Nanobody variants against a DUF2922 domain-containing protein

The target is a DUF2922 domain-containing protein from Eubacteriales.

Target sequence: MAQTLEMVFKTGQGRTYRITLDDPRLDLQPAEVKAFMDLVISVNPFDIEGGLVEIAEANIIDTEVQPLQLV

Starting nanobody, numbered sequentially rather than by an antibody scheme: EVQLVESGGGLVQPGGSLTLSCAASGFTDSRAYLAWYRQAPGKKRELVAGISHRGRPGYMDSVKGRFTISRDNAKNSVYLQMNSLRAEDTAVYYCAALTFIDEIIHRFRMYWGQGTLVTVSS

Computed backbone of the complex, before any changes:
């Protein structure tokens, strides 16, 4: 079972910008994610037109793979 | 493999200063977003400050005006200048790097150092 943290921002050009982070901590709390996203907006480390301006959403994505036996 | 090694921790009196350093290696792209976190005894790890590859810093409110994050891309190093230290700044400080695994789809991984202890006590 693999987990991915998805963080979605709104840009100053009215678009969204999505980043994903592999293998987040299993005990990650929403407040920690918000603090990280707020700091990313403050720093604005990506060269995106209009910059990141606000949080849109954040999600934990659980992926489960059920192997099929191909005979 | 990405490796982060912190140094500069120690014992200091309230109102004192310390500079933490973090040497990073193993990056395939020097454009990593670098950050400092800290974990006080009995508390969860918390974000302190971050810095873009272009040198734009950001700070959590608890340290604004007292801490300064900076980086030297030629040395792949990030620094945390801590001034006006208080007892509540006592923690293990961790260097962290957010770097992409796949730049096209904006897929990232966070890497962590081993931590360096800062104790503020009279």
């Amino acid at each position: 079972m693999a987990q991915t943290l998805e963080m979605v921002f709104k840009t100053g050009q009215g678009r969204t910008y999505r980043i994903t982070l592999d293998d987040p901590r299993l005990d990650l709390q929403p407040a920690e994610v918000k603090a990280f996203m707020d700091l990313v907006i403050s720093v604005n480390p990506f060269d995106i037109e209009g910059g990141l301006v606000e949080i849109a959403e954040a999600n934990i994505i659980d992926t489960e793979v059920q192997p099929l036996q191909l005979v | 493999e990405v490796q982060l090694v912190e140094s500069g921790g120690g014992l200091v009196q309230p109102g004192g200063s310390l500079t933490l350093s973090c040497a990073a290696s193993g990056f395939t792209d020097s454009r990593a977003y670098l950050a400092w976190y800290r974990q006080a005894p009995g508390k969860k790890r918390e974000l302190v400050a971050g810095i873009s590859h272009r040198g734009r810093p950001g700070y959590m409110d608890s340290v604004k005006g007292r801490f300064t994050i900076s980086r030297d891309n030629a040395k792949n190093s990030v620094y945390l200048q801590m001034n006006s230290l208080r007892a509540e700044d006592t923690a293990v400080y961790y260097c962290a790097a957010l770097t992409f695994i796949d730049e096209i789809i904006h897929r990232f991984r966070m890497y962590w150092g081993q931590g360096t202890l800062v104790t503020v006590s009279s």

All structures are predictions, and binding changes are judged by a computed score, not by experiment.

1. G58N, in CDR2, is far inferior to the starting design by the score. The binder's G58 lies in light contact with L39, S42 and V43 on a target helix, and with asparagine there the complex cannot be modelled with confidence. Glycine has no side chain, so a likely explanation is that the helix passes too close to leave room for one.

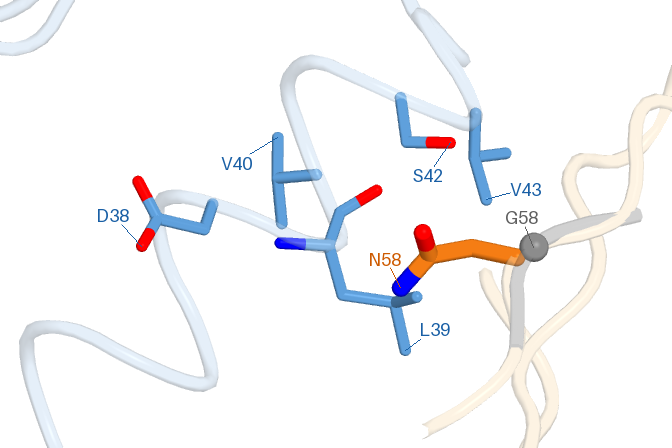
G58N laid onto the earlier design's pose, with the old residue in gray, the new one in orange and target residues D38, L39, V40, S42 and V43 in blue. Each close-up shows one of several predicted models, with close polar atoms joined by dashes; the description keeps to bonds found in a majority of the models.

2. H106N, in CDR3, is expected to give a stronger binder and becomes the running best. Histidine rests against the target's Y17 and I19, hydrogen bonds to the backbone of R18 and pairs backbone to backbone with T20, all on one strand. Asparagine keeps every one of these interactions. The smaller polar side chain may fit more comfortably beside the strand, but the contacts themselves do not explain the gain.

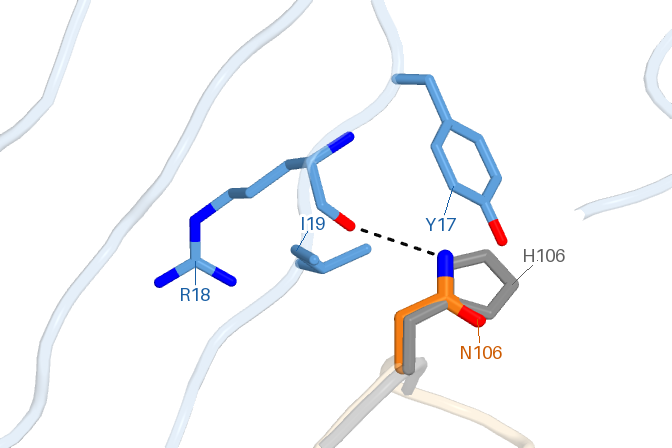
H106N beside the target's Y17, R18 and I19.

3. Y59L in CDR2 together with R107Y in CDR3 is inferior to the running best by the score. Y59 only grazes the target's L39, and leucine finds no consistent partner. R107 forms a salt bridge with the target's D22, whereas tyrosine lies against the target's R25. The pose also shifts: the binder's A35 and Y37 reach the target helix, while its Y33 and S52 lose their packing with target V40 and P45, respectively. The missing salt bridge is a plausible cost, though neither replacement is tested alone.

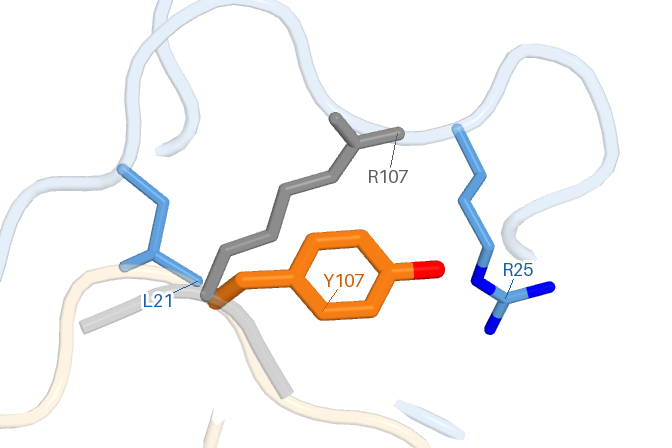
R107Y with the target's L21 and R25, the old binder laid onto the new pose.

4. The variant carrying S52M and P57L, both in CDR2, is expected to be a much weaker binder. In the running best, S52 sits against the target's P45 and P57 brushes its V43. The variant has no reliable predicted placement. Methionine may crowd a space suited to serine, and removing proline may loosen the loop, but the two effects cannot be separated here.

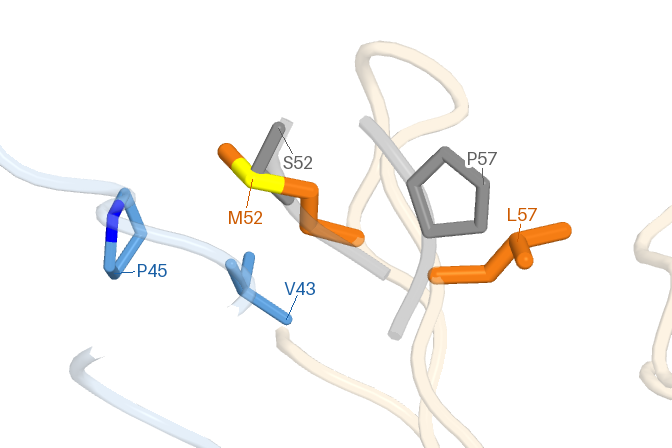
S52M and P57L near the target's V43 and P45.

5. With R54S, in CDR2, the design is far inferior by the score. Arginine makes a salt bridge to D47 in a target loop, while the short, neutral serine keeps no regular contact with the target. Elsewhere, the binder's Y33 loses its packing with target V40, and its N106 gains a hydrogen bond to target Y17. The simplest reading is that the charge pair helps anchor CDR2 and the new hydrogen bond cannot make up for it.

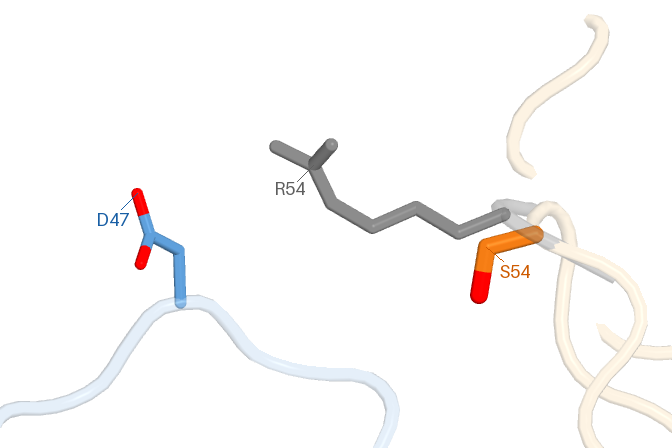
R54S and the target's D47.

6. Combining S52Y in CDR2 with N106D in CDR3 is expected to weaken binding greatly. S52 meets the target's P45, and N106 lies along the target strand from Y17 to T20. No trustworthy pose emerges for the variant. Tyrosine could be too bulky beside P45. Aspartate has nearly the shape of asparagine, but it adds a negative charge and its side chain cannot donate a hydrogen bond, which could matter at the backbone of target R18. Either replacement, or both, may be responsible.

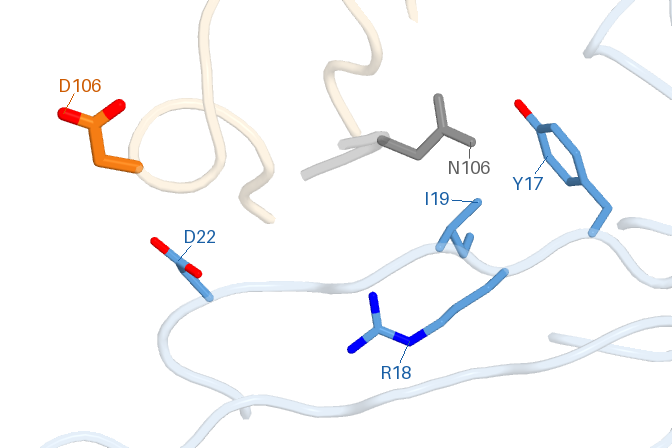
N106D laid onto the earlier design's pose, with the target's Y17, R18, I19 and D22.

7. I101H plus F108Q, both in CDR3, comes out far inferior by the score. I101 leans on the target's D22. F108 packs against the target's I19 and F46, and its backbone hydrogen bonds to those of T20 and D22. With both side chains made polar, the prediction is too uncertain to assign new contacts. Glutamine seems a poor match for that hydrophobic patch, although the histidine may contribute as well.

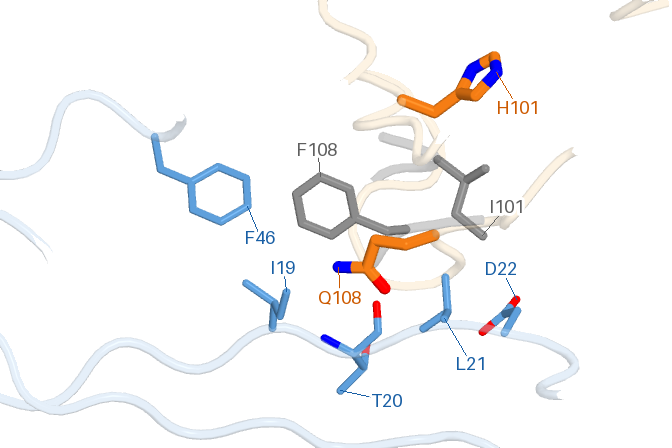
F108Q and I101H laid onto the earlier design's pose, with the target's I19, T20, L21, D22 and F46.

8. R109T, in CDR3, is expected to make a much weaker binder. In the running best, R109 forms a salt bridge with the target's D23, having paired with the neighboring D22 in the starting design. Threonine only skims the target's L21. It has neither the reach nor the charge to engage these adjacent aspartates, which probably accounts for the drop.

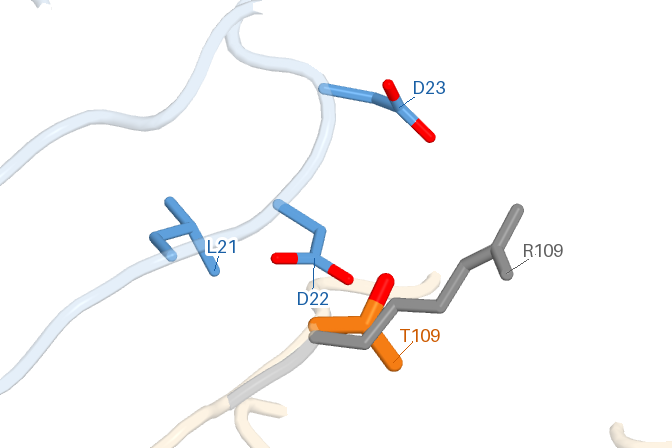
R109T alongside the target's L21, D22 and D23.

9. By the score, the CDR3 replacement R107M is far inferior. Arginine both packs against the target's D22 and pairs with its charge, and the methionine variant cannot be placed confidently on the target. Methionine keeps a long, flexible side chain but is neutral, so length alone appears insufficient. A need for positive charge here would also fit the result of variant 3, which has tyrosine at this position.

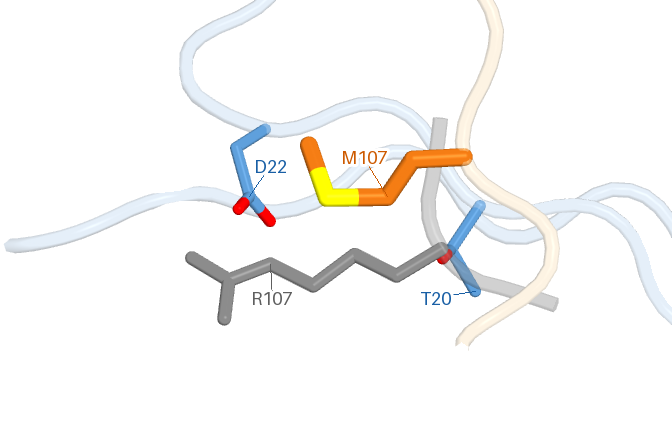
R107M next to the target's T20 and D22.

10. N106A, in CDR3, is expected to bind more weakly than the running best. Alanine still touches the target's Y17 and I19 and preserves the backbone pairing with T20, but the hydrogen bond to the backbone of target R18 disappears. Both histidine and asparagine make that bond, which suggests that the side chain's polar end contributes something beyond packing.

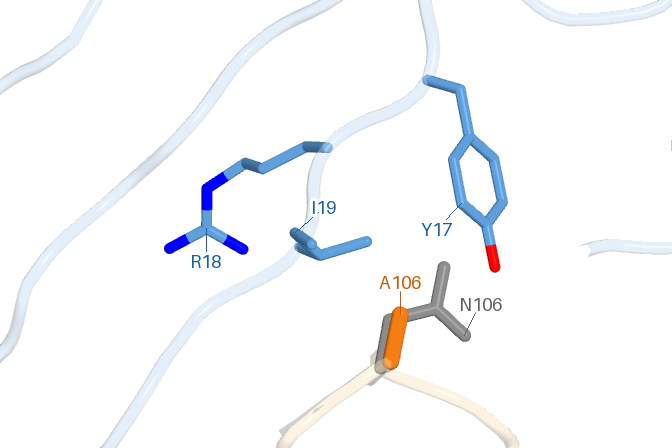
N106A with the target's Y17, R18 and I19.

11. P57Y, in CDR2, is inferior by the score, and by a wide margin. Proline makes glancing contact with the target's V43, and tyrosine, for all its size, makes only glancing contact with S42 and V43. So small a difference in contacts does not explain the loss. Proline restricts the backbone and may hold CDR2 in a useful shape, an idea consistent with variant 4, which also replaces it.

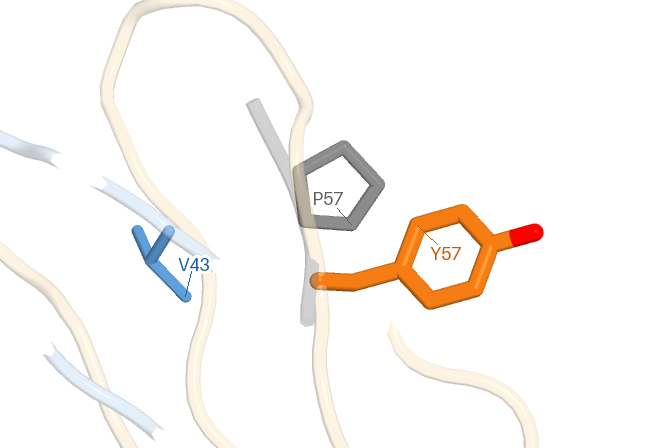
P57Y near the target's V43.

12. F108L, in CDR3, is superior by the score and joins H106N in the running best. Leucine retains the packing with the target's I19 and F46 and the backbone pairing with T20, though the backbone hydrogen bond to D22 is lost. The binder's F100 now also lies against target F46. A smaller hydrophobic residue at 108 may cover the patch while letting the ring of F100 settle onto it.

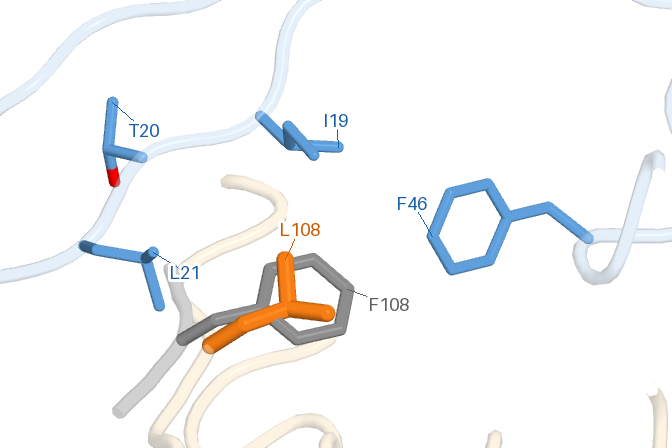
F108L among the target's I19, T20, L21 and F46.

13. R56Y, in CDR2, is expected to yield a weaker binder. In the running best, R56 hydrogen bonds to the backbone of the target's V43 and N44 and forms a salt bridge with D47. Tyrosine manages only a light touch on V43, and the binder's R54 also stops packing against target D47. Arginine probably suits this site because it offers several hydrogen bond donors where the helix ends, along with a positive charge near the aspartate.

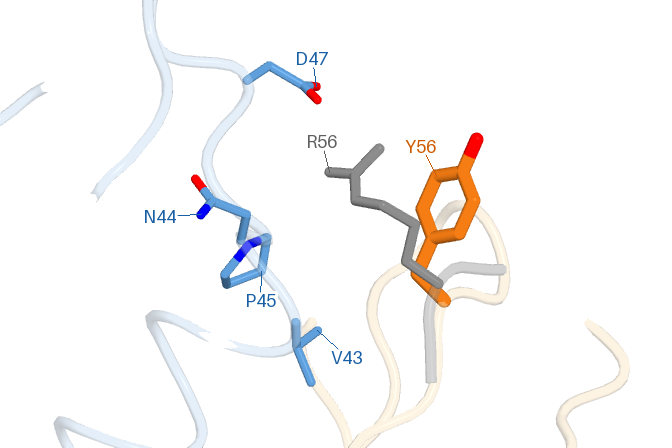
R56Y beside the target's V43, N44, P45 and D47.

14. The L108K variant, changed in CDR3, is far inferior by the score. Leucine nestles against the target's I19 and F46, whereas lysine leaves the binder without a dependable pose. The likely problem is the cost of burying a charge against nonpolar side chains. The arginines on either side in the binder pair with target aspartates, but position 108 faces a very different surface.

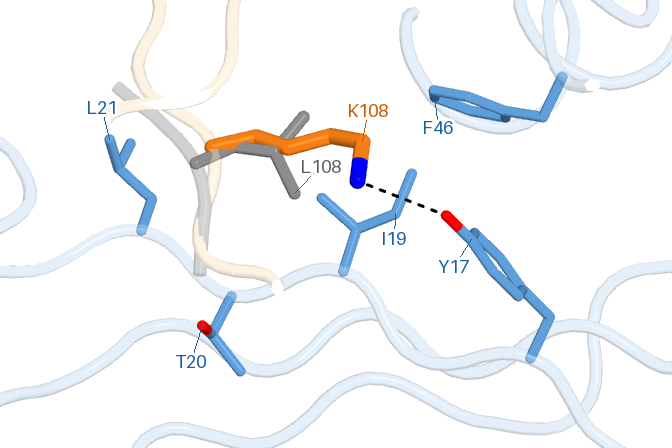
L108K with the target's Y17, I19, T20, L21 and F46.

15. R54K, in CDR2, is about level with the running best by the score and is not carried forward. Lysine preserves the salt bridge to the target's D47, although it lacks arginine's packing against that residue, and the binder's L98 loses its packing with target F36. Set beside the serine in variant 5, this suggests that position 54 mainly needs a positive charge on a side chain long enough to reach D47.

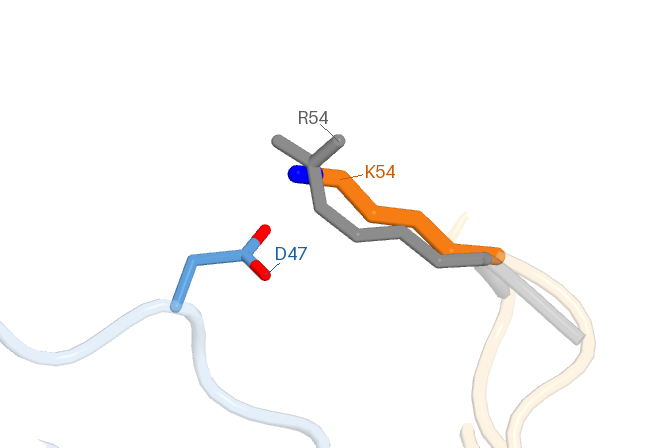
R54K and the target's D47.

16. I105R with L108V, both in CDR3, is expected to give a stronger binder, and both replacements enter the running best. Position 105 stays peripheral, trading a faint contact with the target's R18 for one with T20. V108 keeps the packing with target I19 and the backbone pairing with T20, and meets L21 in place of F46. Meanwhile, the binder's L98 gains packing with target F46, and its F100 with target I19. Closer hydrophobic packing around the smaller valine is a reasonable explanation, but neither replacement can be credited separately.

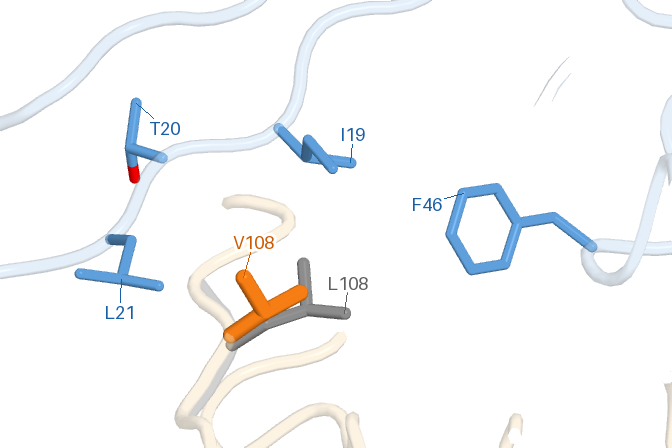
L108V among the target's I19, T20, L21 and F46.

The best design overall is variant 16, which carries I105R, H106N and F108V relative to the start. It is far superior to the starting design by the score, and its interface is predicted with confidence.

Final sequence: EVQLVESGGGLVQPGGSLTLSCAASGFTDSRAYLAWYRQAPGKKRELVAGISHRGRPGYMDSVKGRFTISRDNAKNSVYLQMNSLRAEDTAVYYCAALTFIDEIRNRVRMYWGQGTLVTVSS

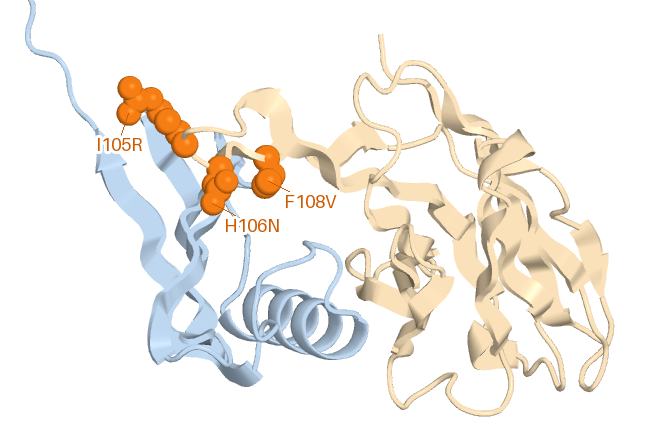
The whole final complex, with the target in pale blue, the binder in pale orange and the side chains that differ from the start as orange spheres.

Against this target, the predictions favor a CDR3 that pairs its backbone with the target strand at T20. At binder position 106 they prefer a side chain that can hydrogen bond to the backbone of target R18, with asparagine ahead of histidine and alanine. Position 108 does best with a compact hydrophobic residue against target I19, either leucine or, alongside R105, valine. The binder's L98 and F100 complete this nonpolar contact, between them covering the target's I19, F36 and F46. The binder's Y33 and L47 rest on the helix around target L39, V40 and V43, though none of these four binder positions is varied.

Positive charge is favored where it meets the target's aspartates. That means arginine at binder positions 107 and 109 near target D22 and D23, although R109 is not among the final design's main contacts, and arginine or lysine at 54 for target D47. Arginine is also preferred at binder position 56, where it hydrogen bonds to the backbone of target V43 and N44.

The predictions argue against neutralizing those basic positions, putting lysine into the hydrophobic site at 108, or exchanging the binder's P57 and G58 for larger residues. Bulky side chains at 52, aspartate at 106 and glutamine at 108 also look unfavorable, with less certainty because each appears only alongside another replacement.